# Substitutions in a Minibinder Against a DUF4823 Protein

The target is a DUF4823 domain-containing protein from Pseudomonadaceae.

Target sequence: MDSTHFVRDQSAFMPARSTYYIALPDDGMYGAKPYPRSGQMTSAVIRSALQRNGQTAIVANRVEGLDQALNSARQGGYNYLVFPIILHWEDRATEWNFRRDKVEVKIDLIDVFSANVESSTLIEGKSGIATLGGDHPQDLLPEPINEYFQSLFSGLQH

Starting binder sequence: NKEPISRFIFHARIGPGKGKKLYNILEKDLKKNGFAELWDKEIEAKIKDSSLKIILPVDLKNFEKTSDEIKEIAEKAVEKAKKLQ

Every structure and every effect on binding described here comes from computational prediction, not laboratory measurement.

## 1. R7D/K71W

Q: Would you keep or drop a binder carrying R7D/K71W?

A: Drop it; predicted binding suffers badly, and the starting design remains the baseline. R7, on the binder's first strand, forms a salt bridge with target D9 and hydrogen bonds with target S11 and S151. K71, on the binder's third helix, lies against target F6 and pairs with target E124. The variant cannot be placed reliably on the target. Aspartate plausibly repels D9, and tryptophan cannot form a salt bridge, so either substitution could be responsible.

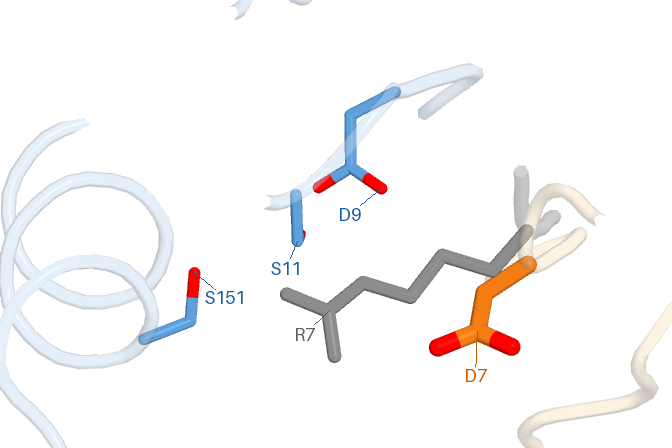
R7D overlaid on the baseline pose, with the old side chain gray, the new one orange, and target D9, S11 and S151 blue. In every panel, a dashed line is a polar contact in that particular model; the text follows the consensus of the predictions, so the two can differ.

## 2. P4K

Q: Is the P4K variant a stronger binder than the baseline, or a weaker one?

A: A much stronger one in the prediction, and it becomes the baseline. The proline, in a loop before the binder's first strand, only grazes target Q10 and S11. Lysine rests against target Q10, S11, A12 and E118 and hydrogen bonds to the backbone of target V117. A longer, less constrained residue probably lets this loop settle onto the surface.

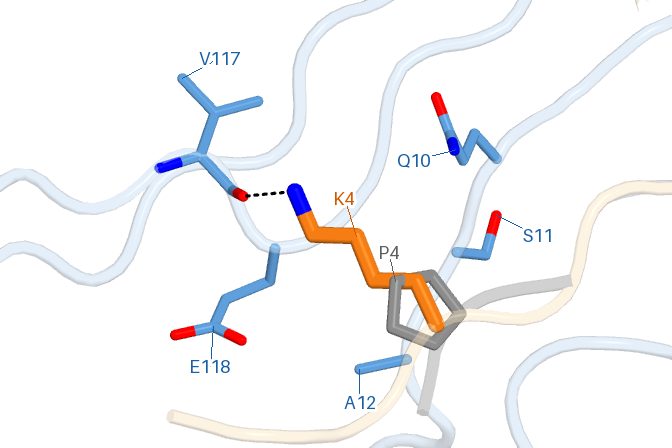
P4K with target Q10, S11, A12, V117 and E118.

## 3. R13H

Q: Is R13H better, worse or the same for binding?

A: Better, as modelled, so it is carried forward. Both residues make a backbone hydrogen bond from the binder's first strand to target S3, but histidine replaces the salt bridge to target E143 with a hydrogen bond. Binder S6 and H11 also gain hydrogen bonds, to target Q10 and E147 respectively. The shorter side chain may help the whole strand seat itself.

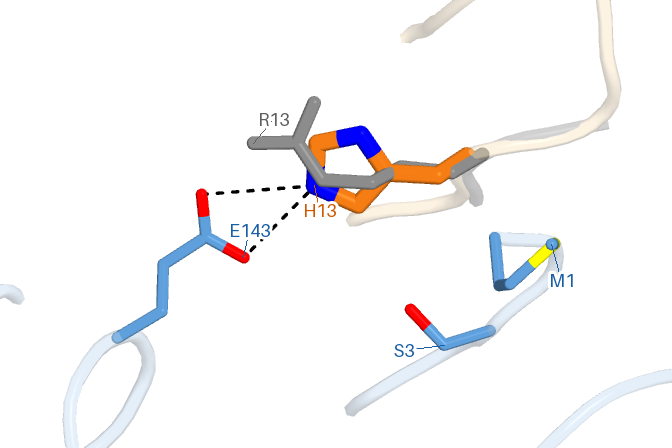
R13H with target M1, S3 and E143.

## 4. K53R/S67D

Q: Should we keep K53R/S67D or drop it?

A: Drop it; computed binding is far worse. On the binder's third strand, arginine preserves the salt bridge to target E147. On its third helix, S67 touches target F6 and hydrogen bonds to target R8, whereas aspartate forms a salt bridge with R8. Binder E64 loses its packing against that arginine. These reasonable-looking contacts do not explain so large a loss.

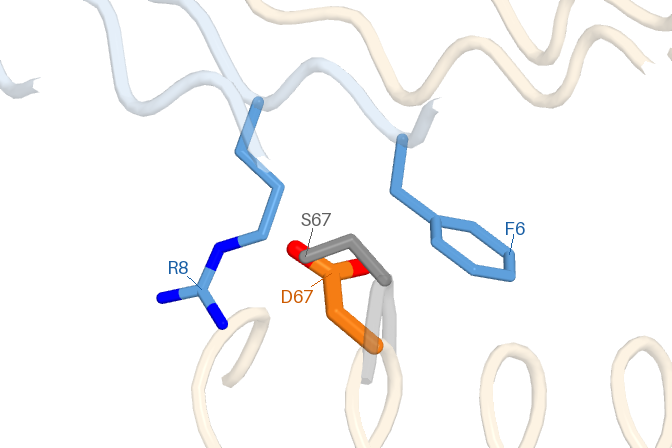
S67D with target F6 and R8.

## 5. E79W

Q: Which better describes the E79W variant, stronger or weaker?

A: Neither; it is predicted to bind about equally, and the baseline stands. Binder E79, on the third helix, forms a salt bridge with target R100, while tryptophan leans on target I129. The new hydrophobic contact may offset the lost charge pair.

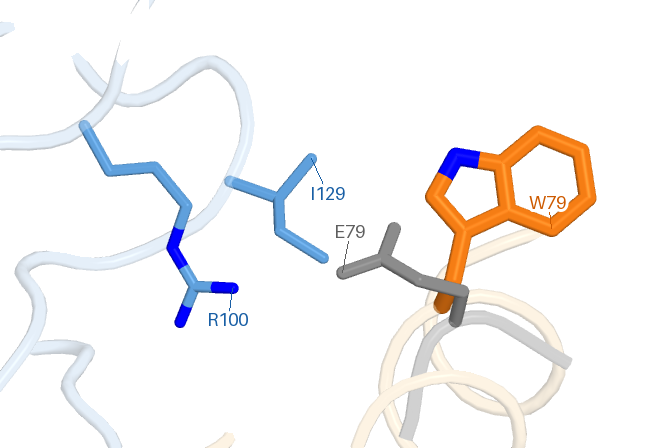
E79W with target R100 and I129.

## 6. K4I

Q: Does K4I make binding better, worse or the same?

A: About the same by prediction, so K4 stays. Isoleucine gives up the contacts with target V117 and E118 but lies along target Q10, S11 and A12. This suggests that the earlier gain owes more to loop packing, or to removing proline, than to lysine's charge.

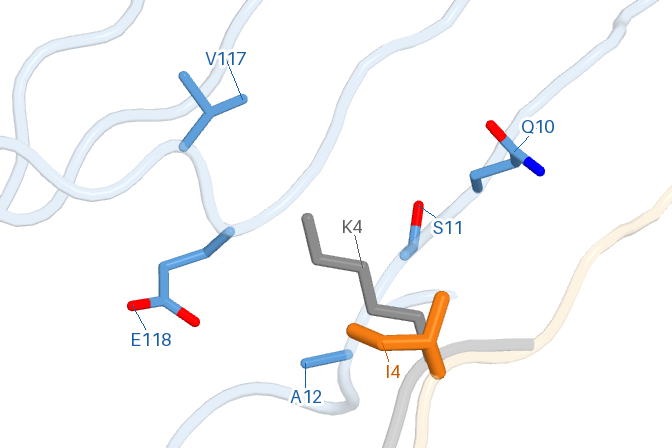
K4I with target Q10, S11, A12, V117 and E118.

## 7. K4Q/F10N

Q: Would you keep the K4Q/F10N variant or drop it?

A: Drop it; expected binding falls sharply, and no dependable bound arrangement emerges. In the baseline, binder K4 reaches target V117 and E118, and binder F10, on the first strand, sits against target T4. Since position 4 tolerates isoleucine, suspicion falls on F10N, which swaps an aromatic ring for a small polar group less suited to strands. Neither substitution is tested alone, however.

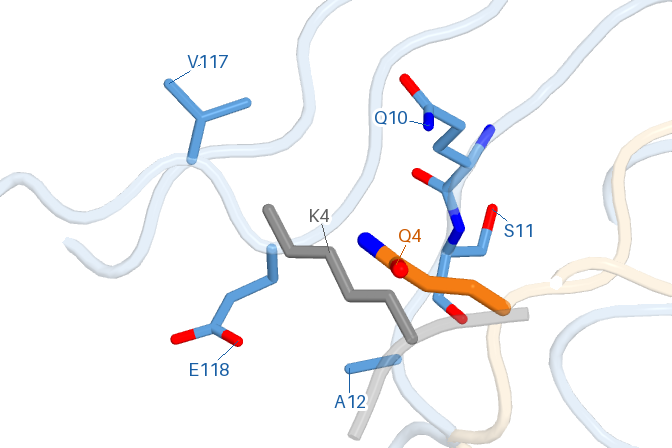
K4Q overlaid on the baseline pose, with target Q10, S11, A12, V117 and E118.

## 8. S6E/F63L

Q: Does S6E/F63L give a stronger binder or a weaker one?

A: A weaker one, as computed, and it is set aside. On the binder's first strand, glutamate touches target Q10 without keeping serine's hydrogen bond. On the third helix, F63 covers target R8 and Q10, while the smaller leucine makes no lasting contact. Either loss could matter.

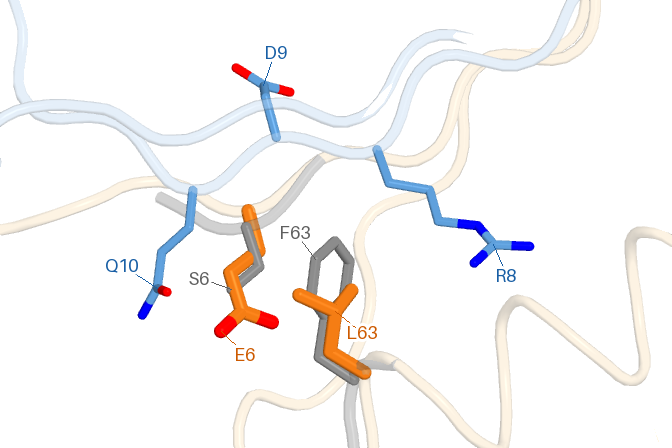
S6E and F63L with target R8, D9 and Q10.

## 9. F10K/A12L

Q: Is F10K/A12L better than the baseline, worse or the same?

A: Far worse in the prediction, so the baseline holds. Binder F10 rests on target T4, and binder A12, on the same strand, just brushes target S3 and T4. The variant finds no convincing position on the target. Another loss involving F10 hints that its ring matters, though leucine could also crowd position 12.

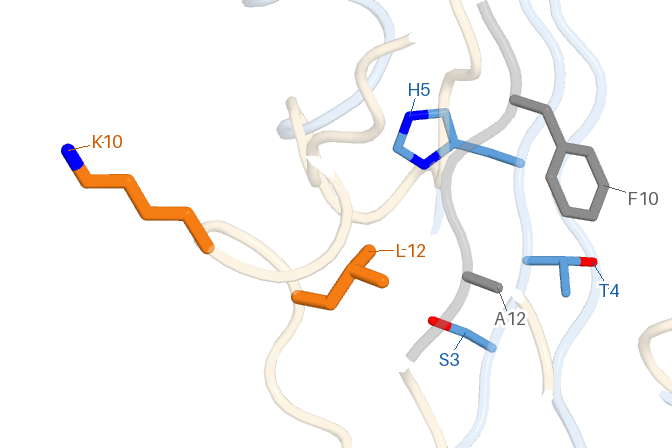
F10K and A12L overlaid on the baseline pose, with target S3, T4 and H5.

## 10. E3K/A12K

Q: Do we keep E3K/A12K or drop it?

A: Drop it; modelled binding suffers greatly, and the binder's placement becomes uncertain. Binder E3, in the opening loop, only skims target S11 and A12, and binder A12 has similarly little contact, so lost interactions explain little. Both variants that enlarge position 12 fare badly, which may mean space is limited there, but each carries a second substitution.

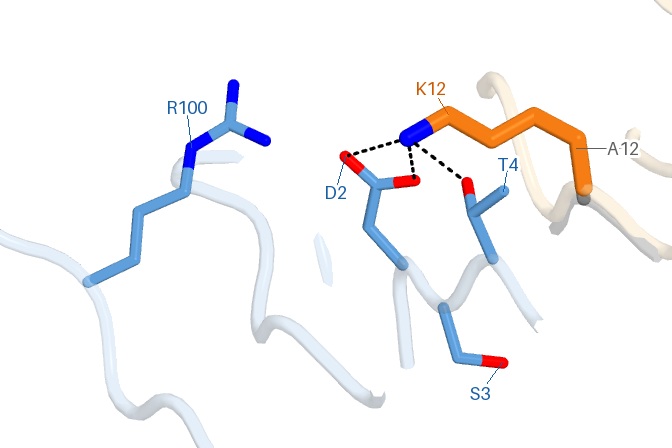
A12K with target D2, S3, T4 and R100.

## 11. H11I/K71E

Q: Which describes H11I/K71E, a stronger binder or a weaker one?

A: A stronger one by prediction, and both substitutions join the baseline. Binder I11 keeps the backbone hydrogen bond and packing with target H5. It loses histidine's hydrogen bond to target E147 but fits against both E143 and E147 on the target's helix. Binder E71 still touches target F6 and now pairs with target R8, although its former partner, target E124, becomes a nearby like charge. Binder A74 and E75 also close onto F6. The gain could come from a strand-favoring hydrophobic residue, the new salt bridge, or both.

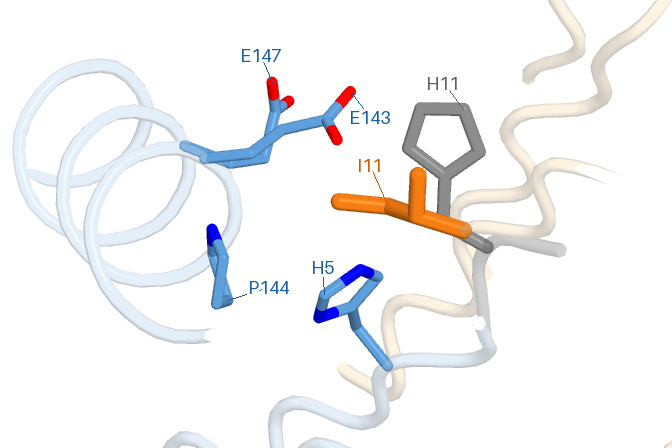
H11I with target H5, E143, P144 and E147.

## 12. E64D

Q: Is the E64D variant better, worse or the same?

A: Much the same, as computed, so E64 stays. At this position on the binder's third helix, either acid makes only glancing contact with target R8, which may be why shortening it matters little.

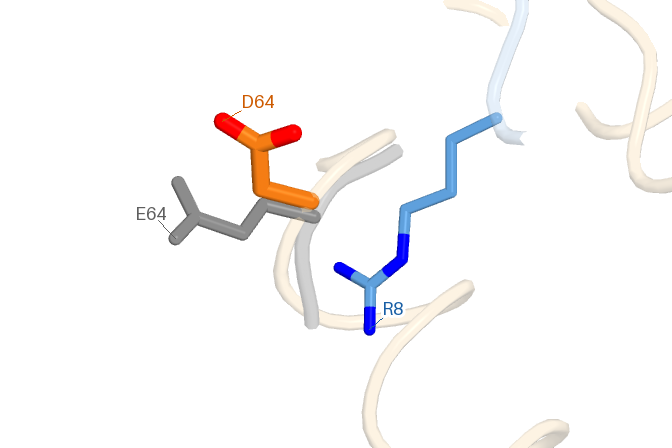
E64D with target R8.

## 13. Q85N

Q: Would you keep Q85N or drop it?

A: Either way; predicted binding hardly shifts, and the baseline retains Q85. Neither amide, at the binder's C-terminus, has a persistent contact with the target.

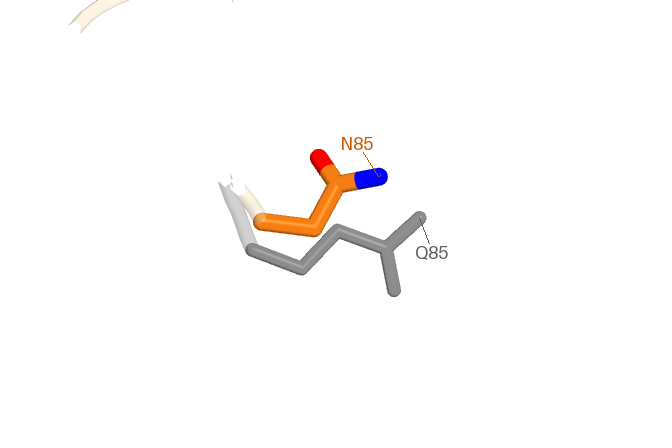
Q85N, with no target residue near enough to draw.

## 14. E79D

Q: Is the E79D variant stronger or weaker than the baseline?

A: Neither; expected binding is about equal, and E79 remains. The shorter aspartate loses the salt bridge to target R100 and gains nothing in return. Together with E79W, this suggests that the bridge is dispensable and needs no compensating contact.

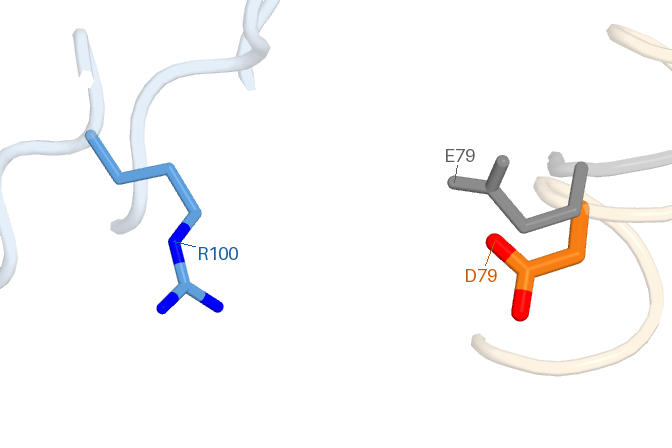
E79D with target R100.

## 15. S6G/S67A

Q: Is S6G/S67A better, worse or the same for binding?

A: Better in the prediction, and both substitutions are kept. Binder G6 gives up serine's hydrogen bond to target Q10 and scarcely meets target D9 and Q10. Binder A67 lies against target R8, as serine does in the baseline. The contacts do not explain the gain. Alanine's preference for helices may help, but its effect cannot be separated from glycine's.

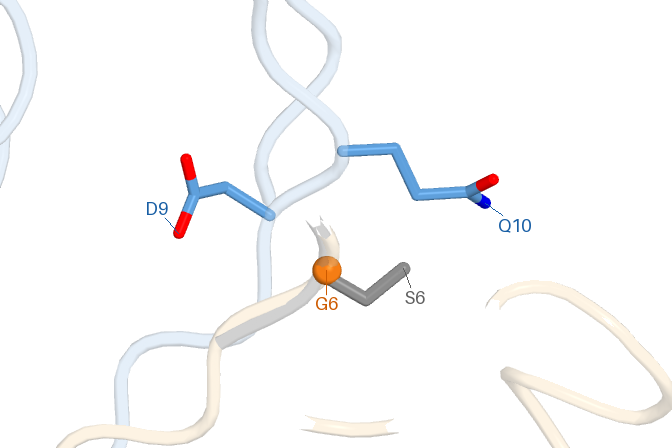
S6G with target D9 and Q10.

## What the target asks of a binder

The best design overall carries P4K/S6G/H11I/R13H/S67A/K71E. It is predicted to bind far better than the start, with a confidently modelled interface.

Final binder sequence: NKEKIGRFIFIAHIGPGKGKKLYNILEKDLKKNGFAELWDKEIEAKIKDSSLKIILPVDLKNFEKTADEIEEIAEKAVEKAKKLQ

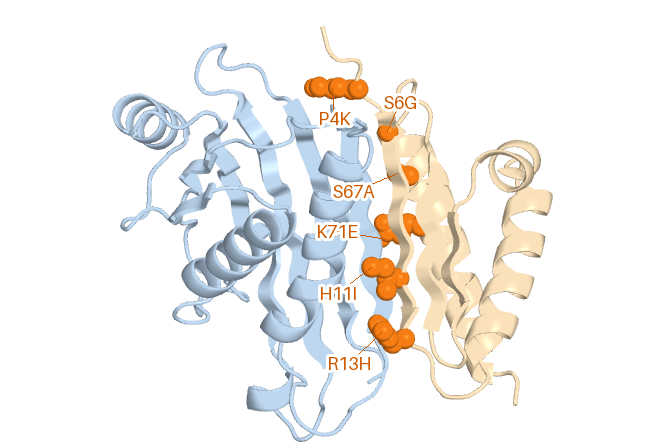
The final complex, with the target pale blue, the binder pale orange, and side chains that differ from the start as orange spheres.

The predictions favor a binder strand paired with the target's N-terminal strand, with backbone hydrogen bonds from binder I5, R7, I9, I11 and H13 to target S11, D9, V7, H5 and S3. Along it, they favor arginine at 7 facing target D9, phenylalanine at 10 over target T4 and F6, and isoleucine at 11 beside target E143 and E147, though these preferences rest on paired substitutions. Single substitutions support histidine over arginine at 13, and lysine or isoleucine over proline at 4.

On the binder's third helix, the favored design surrounds target R8 with F63, a small A67 and acids at 64, 68 and 71, while binder E71, A74 and E75 cover target F6. Binder positions 79 and 85 tolerate the changes tried, as does 64. With the caution that each comes from a paired change, the predictions argue against an acid at 7, polar replacements at 10, large residues at 12, and the combinations K53R/S67D and S6E/F63L.